Student: The binder covers a stretch of strands, with an adjoining helix and loops, on a Pseudomonas DUF4160 domain-containing protein.

The target sequence is: MATLHTEQNWKIKIYPDDHAPPHFHVQTPDGESLIQIEGLVVLGTGAEKKALKAALLWAKAHIADLKRVWDEQNRRD

The starting minibinder is: MDAEEFYELVFDAAKILGDPDYAERQVEAYEENMEWLRRYFGERDARDAERRLALLRRFADDFRRRLAG

This is the structural model for those sequences.
Amino acid sequence: MATLHTEQNWKIKIYPDDHAPPHFHVQTPDGESLIQIEGLVVLGTGAEKKALKAALLWAKAHIADLKRVWDEQNRRD
Amino acid sequence: MDAEEFYELVFDAAKILGDPDYAERQVEAYEENMEWLRRYFGERDARDAERRLALLRRFADDFRRRLAG
Repeated sequence: MATLHTEQNWKIKIYPDDHAPPHFHVQTPDGESLIQIEGLVVLGTGAEKKALKAALLWAKAHIADLKRVWDEQNRRD
Repeated sequence: MDAEEFYELVFDAAKILGDPDYAERQVEAYEENMEWLRRYFGERDARDAERRLALLRRFADDFRRRLAG
């Protein structure tokens, strides 16, 4: 698991997941949401809307990092 | 998050991302990943995703009008 960004009320995390489309998690105290990296599409919602919108704005600026970290977390040696 | 709140999130995200086709991408992603969503989140969250998909499909023309205006 890797944490890519941390704000007071939300975090961006990537976990290894062999059977899922490349995605990241927006973690908040109230819940966790999943966003597909391709197209930044919201797959699951547990995080509040304000946090999700902030995370999407951040993710738009950091797509290359998201793709790189996903590949690192799912690398097979 | 209820379906109306989710619809507004998709609209806001389309504006944030500058993607006038974002609602269509959302629909496609749900369609492609529905089986995985059922396994990962369980049946309750899968039913929520199906309701969101239905809402996005039903109001697709409204969504485009709001983005174009």

Tutor: Every structure and binding verdict here comes from computation rather than experiment. Each candidate mutates the baseline, meaning the best binder so far, and is compared with it.

Student: True or false: M1W with Y22F strengthens binding.

Tutor: False; predicted binding weakens. At the binder's tip, W1 trades target K49 for L52. In helix 2, F22 lacks the hydroxyl that hydrogen-bonds to the target's L40 backbone, a plausible cost, though either mutation could be responsible.

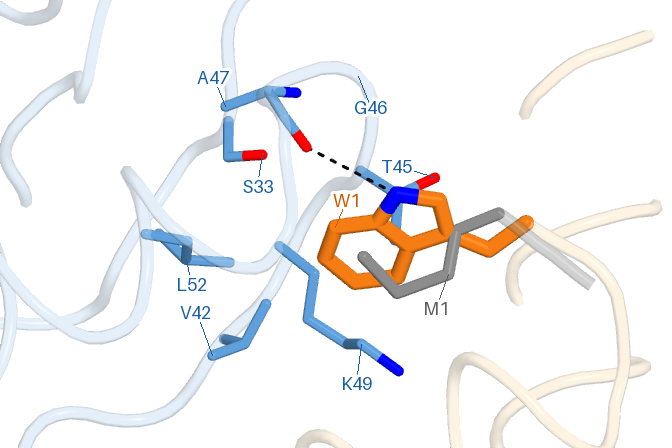
M1W near target T45, K49 and L52, with the old side chain gray, the new one orange and target residues blue. Only one of the repeated predictions is pictured each time, with dashes for its possible hydrogen bonds; the description keeps to bonds found in a majority of the models.

Student: With D12E and R58E, does the binder become less sticky?

Tutor: No, it is predicted to be about equally sticky. In helix 1, the longer E12 keeps the salt bridge to target K53 and adds one to K49, without evident benefit. Position 58, in helix 3, makes no lasting contact either way.

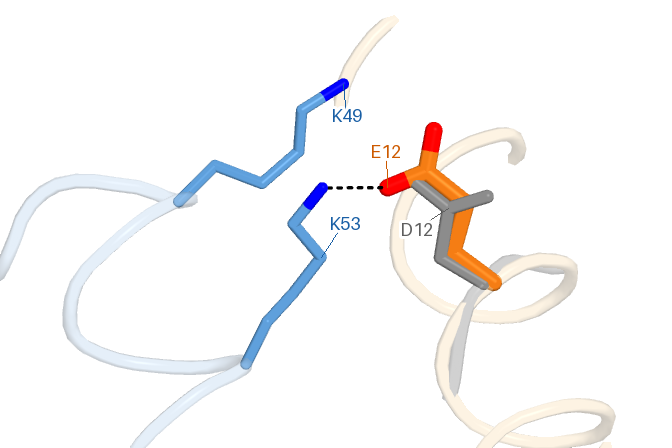
D12E beside target K49 and K53.

Student: How does binding shift, if at all, with L17E and R52P?

Tutor: It shifts sharply downward in the prediction. E17, in helix 1, forms a salt bridge with target K60 but puts charge against hydrophobic L40. P52 loses arginine's hydrogen bond to target T45, and proline may also distort helix 3.

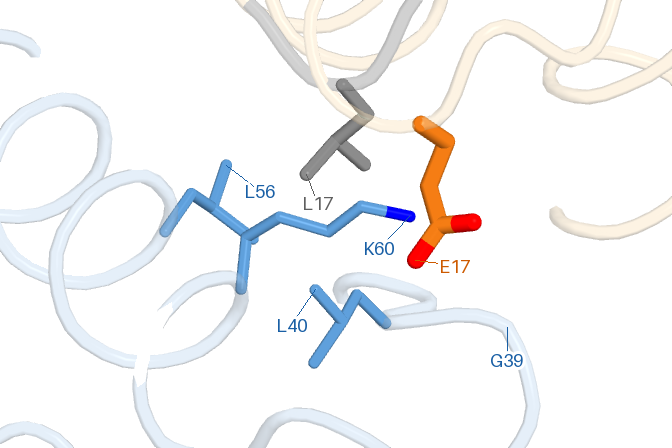
L17E among target G39, L40 and K60.

Student: State how D12P with I16R alters the interaction.

Tutor: The predicted interaction is greatly diminished. In the baseline, D12 pairs with target K53, and I16 rests against target K53 and L57. The candidate cannot be placed reliably, so its contacts are unknown; proline may disrupt helix 1.

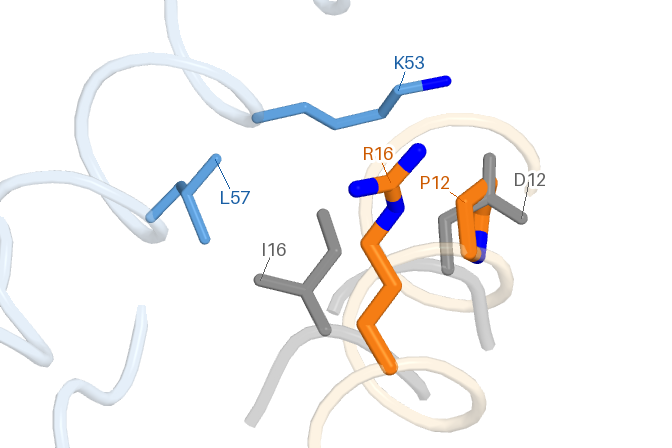
D12P and I16R laid onto the baseline's pose, near target K53 and L57.

Student: Characterise the effect of D12E with W36L.

Tutor: Neutral: computed binding is about the same. E12 retains the bridge to target K53. In helix 2, W36 touches target A20, P21, H23, L34 and L43, whereas leucine reaches only A20. The contacts don't explain why that loss is tolerated.

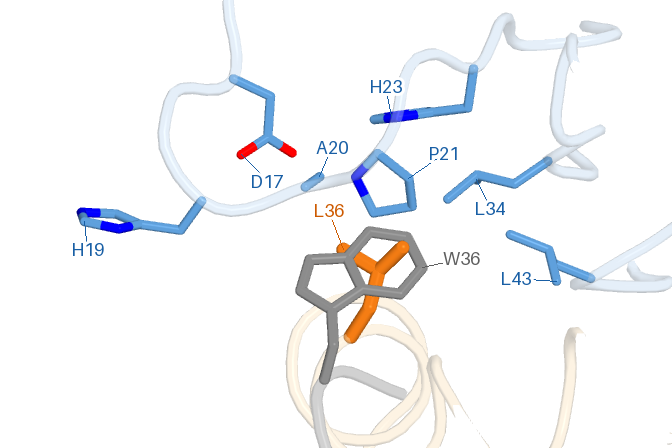
W36L near target A20, P21, H23, L34 and L43.

Student: What happens when the binder carries L9D and A29I?

Tutor: Binding is expected to deteriorate severely. The binder's L9, in helix 1, lies against target K49, L52 and K53. Aspartate leaves both lysines and brings charge beside L52, probably a poor trade. In helix 2, I29 keeps target V41 and adds Q36, while binder N33 loses its hydrogen bond to that glutamine.

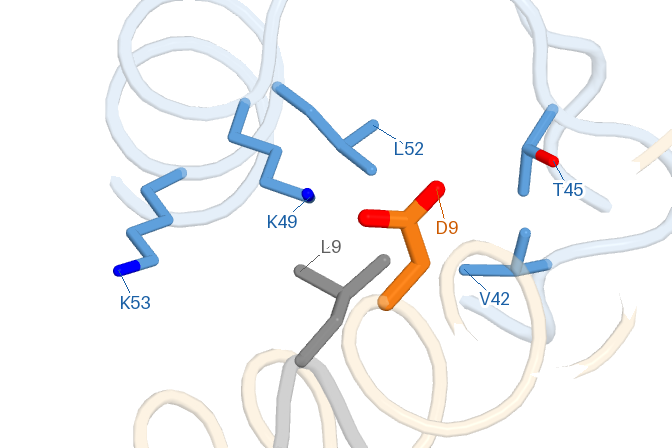
L9D near target T45, K49, L52 and K53.

Student: True or false: E5D with L17F strengthens binding.

Tutor: False; predicted binding is essentially unchanged. In helix 1, D5 gains a salt bridge to target K49 and F17 reaches target L56. However, binder I16 loses its hold on target K53, L57 and K60, so gains and losses may cancel.

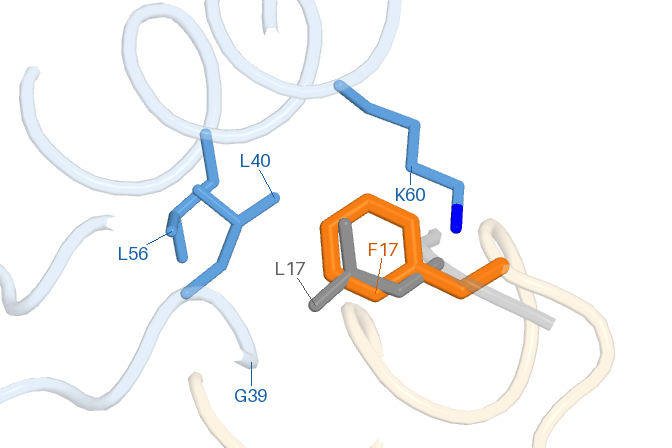
L17F among target L40, L56 and K60.

Student: Do Q26I and W36L make the binder less sticky?

Tutor: No, about equally sticky, as modelled. In helix 2, I26 stays against target V41 but cannot make glutamine's hydrogen bond to the V42 backbone. L36 touches just target A20 and L34. Neither that bond nor the large ring seems essential here.

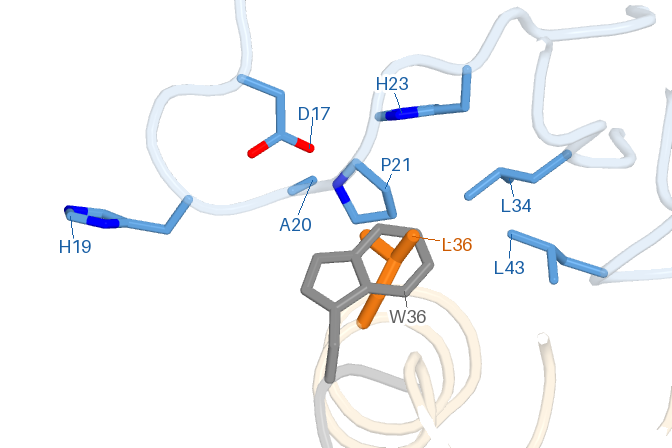
W36L near target A20 and L34.

Student: Does binding shift with L9W and L17Y?

Tutor: It shifts far downward in the prediction. W9 gains target V42 and L56 but leaves K53. Y17 keeps target L40 and K60, while binder Y22 stops nestling against L40. The bigger rings may crowd the interface, though the contacts don't establish that.

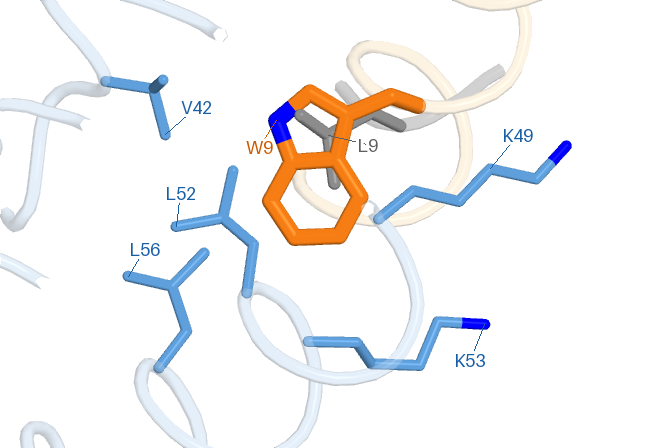
L9W among target V42, K49, L52 and L56.

Student: How do L17D and R52S alter the interaction?

Tutor: The modelled interaction is much diminished. D17 bridges to target K60 but abandons L40, and S52 loses the hydrogen bond to target T45. A salt bridge seems a poor substitute for hydrophobic contact at 17, although both acidic candidates also change position 52.

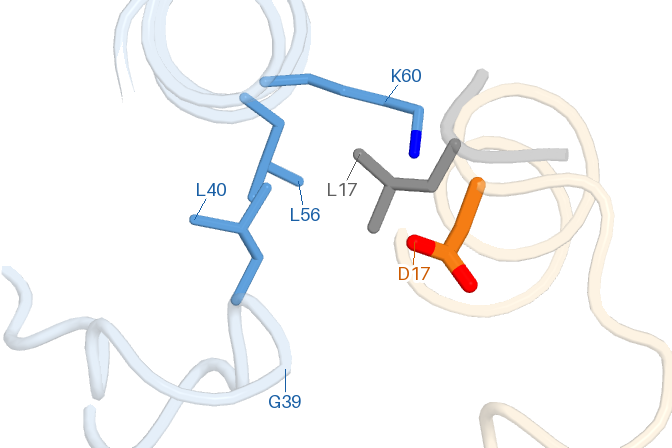
L17D near target L40 and K60.

Student: Characterise the effect of D12T with W36I.

Tutor: Unfavourable: predicted binding suffers. Uncharged T12 still touches target K53 but forfeits the salt bridge, and I36 keeps only target A20 and P21. Since leucine is tolerated at 36, the missing charge or isoleucine's different shape may be the cause.

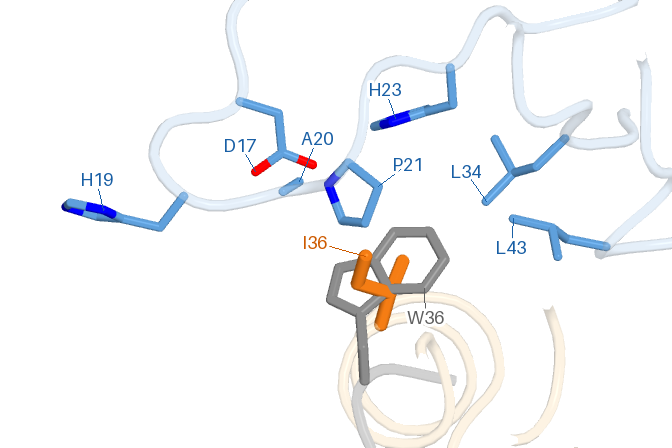
W36I near target A20 and P21.

Student: What happens with L9F and G69S?

Tutor: Binding is predicted to improve, and this candidate replaces the start as the baseline. F9 keeps target K49, L52 and K53 while adding V42 and L56. Its ring plausibly fills this hydrophobic patch better than leucine, without tryptophan's bulk. The binder's last residue makes no stable contact before or after, though G69S isn't tested separately.

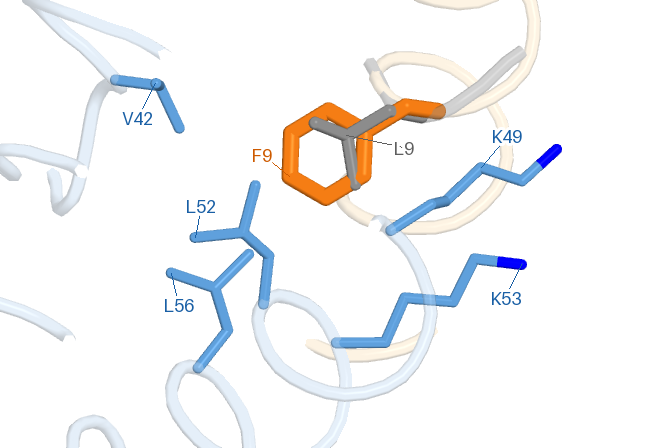
L9F among target V42, K49, L52, K53 and L56.

Student: True or false: adding I16Q and W36Q strengthens binding.

Tutor: False; predicted binding gets far weaker. Q16 retains only target L57. The binder's Q36 retains only target A20, losing tryptophan's other contacts, including a hydrogen bond to the H19 backbone. Polar amides probably cover these largely nonpolar surfaces poorly.

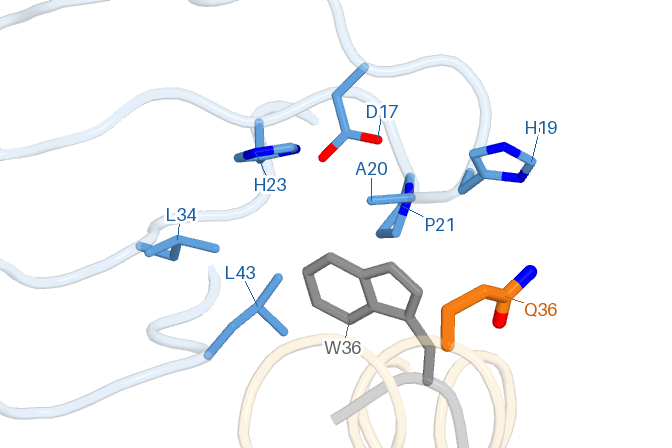
W36Q near target H19, A20, P21 and L34.

Student: With L37E and F41M, is the binder less sticky?

Tutor: Yes, it is computed to be less sticky. In helix 2, L37 leans on target L43, which glutamate only grazes. M41 keeps target L34 but loses G44. Thinner hydrophobic cover over the target's strands may account for this.

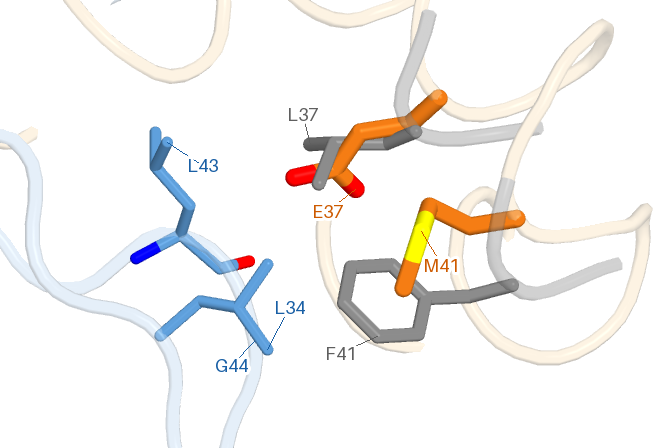
L37E and F41M beside target L34, L43 and G44.

Student: Which way, if any, does binding shift with Q26N and Y40R?

Tutor: Upward, by prediction, so both join the baseline. In helix 2, R40 exchanges tyrosine's contact with target L34 for a salt bridge to D17 in a target loop. The shorter N26 keeps target V41 but drops the V42 backbone bond. The new charge pair is a likely explanation, though it isn't isolated.

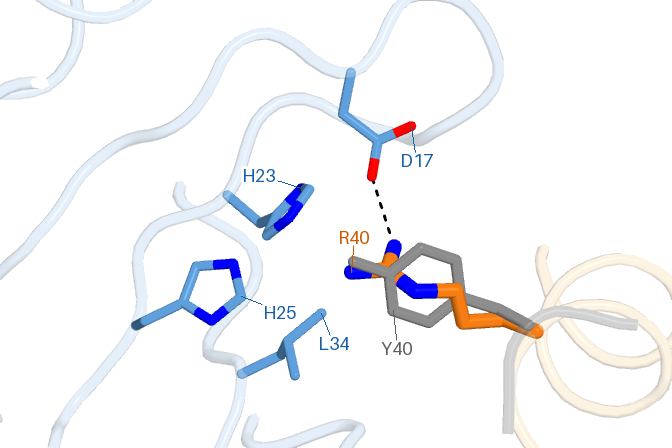
Y40R near target D17 and L34.

Student: State how D12E with Y30W alters the interaction.

Tutor: The predicted interaction is diminished. This time E12 touches target K53 without a salt bridge. W30, in helix 2, preserves tyrosine's contact with target L43 and its hydrogen bond to the V42 backbone. Either the lost bridge or the added bulk could matter.

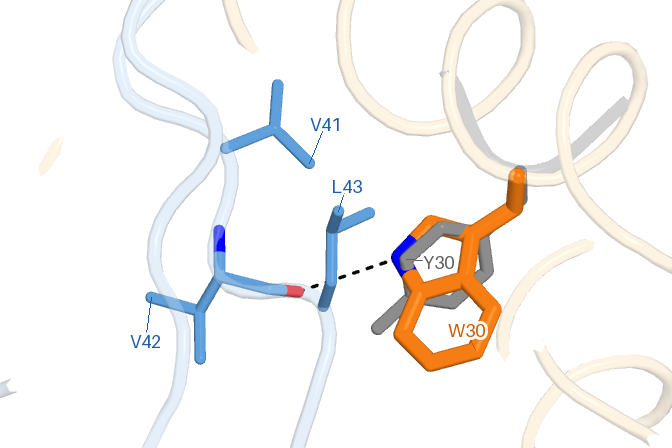
Y30W beside target V41, V42 and L43.

Student: Characterise the effect of Y30W with W36F.

Tutor: Unfavourable: modelled binding suffers. W30 again keeps tyrosine's contacts. F36 holds target A20, P21 and L34 but lacks the ring nitrogen that bonds to the H19 backbone. Y30W appears in both of these setbacks, which casts suspicion on it without proving it responsible.

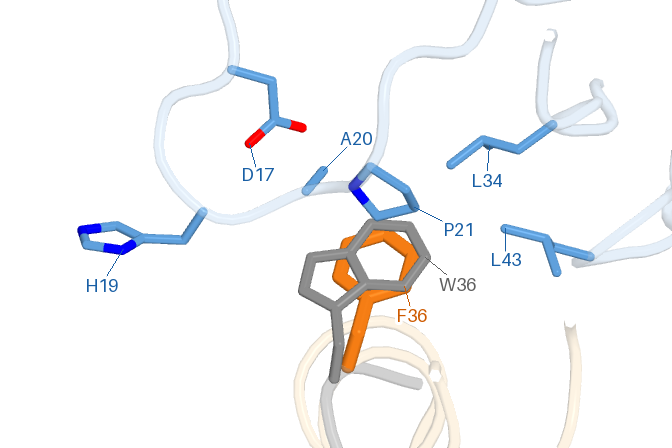
W36F near target H19, A20, P21 and L34.

Student: What happens when the binder carries Y22V and A29V?

Tutor: Binding is expected to deteriorate greatly. V29 adds target Q36 to its contact with V41, but V22 no longer reaches target L40, losing both the packing and the backbone hydrogen bond. Together with the Y22F candidate, this suggests that tyrosine's length and hydroxyl matter.

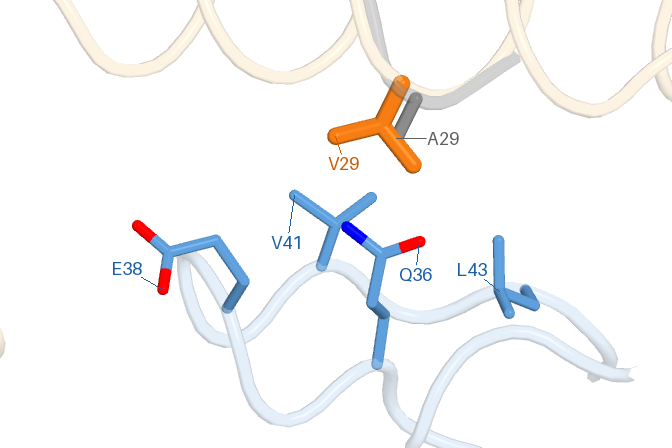
A29V beside target Q36 and V41.

Student: True or false: R52K with L55F strengthens binding.

Tutor: True, predicted binding improves, and both are kept. In helix 3, position 52 only brushes target T45 as either arginine or lysine, and neither residue at 55 has a persistent target contact. The contacts leave this gain unexplained.

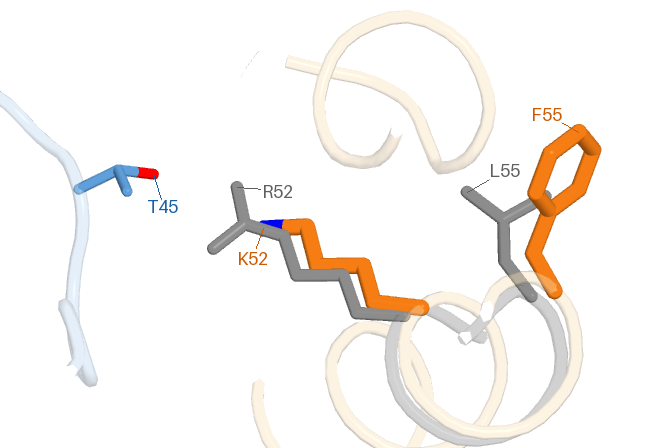
R52K and L55F with target T45.

Student: Which design is best overall?

Tutor: The one carrying L9F, Q26N, Y40R, R52K, L55F and G69S. It is predicted to bind far better than the start, with a confidently modelled interface.

Its sequence is: MDAEEFYEFVFDAAKILGDPDYAERNVEAYEENMEWLRRRFGERDARDAERKLAFLRRFADDFRRRLAS

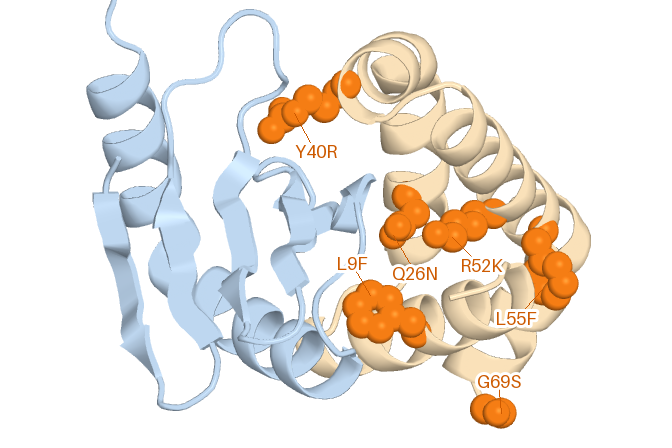
The whole final complex, with the target pale blue, the binder pale orange and side chains that differ from the start as orange spheres.

Student: What does this target want from a binder?

Tutor: Along helix 1, the predictions favour hydrophobic side chains of the proper size: phenylalanine at 9 against target V42 and L52, isoleucine at 16 against target K53 and L57, and leucine at 17 against target L40 and L56. An acid at 12 pairs with target K53.

Along helix 2, they favour tyrosines at 22 and 30, bonding to the target backbone at L40 and V42, and arginine at 40 facing target D17. Nonpolar residues at 36, 37 and 41 cover target A20, P21, L34 and L43, with some latitude in size at 36.

Because the mutations come in pairs, individual lessons remain inferences. With that caution, the predictions favour avoiding helical prolines, acids at 9, 17 or 37, tryptophan at 9 or 30, glutamine at 16 and 36 together, branched replacements for alanine at 29, and loss of the tyrosine at 22.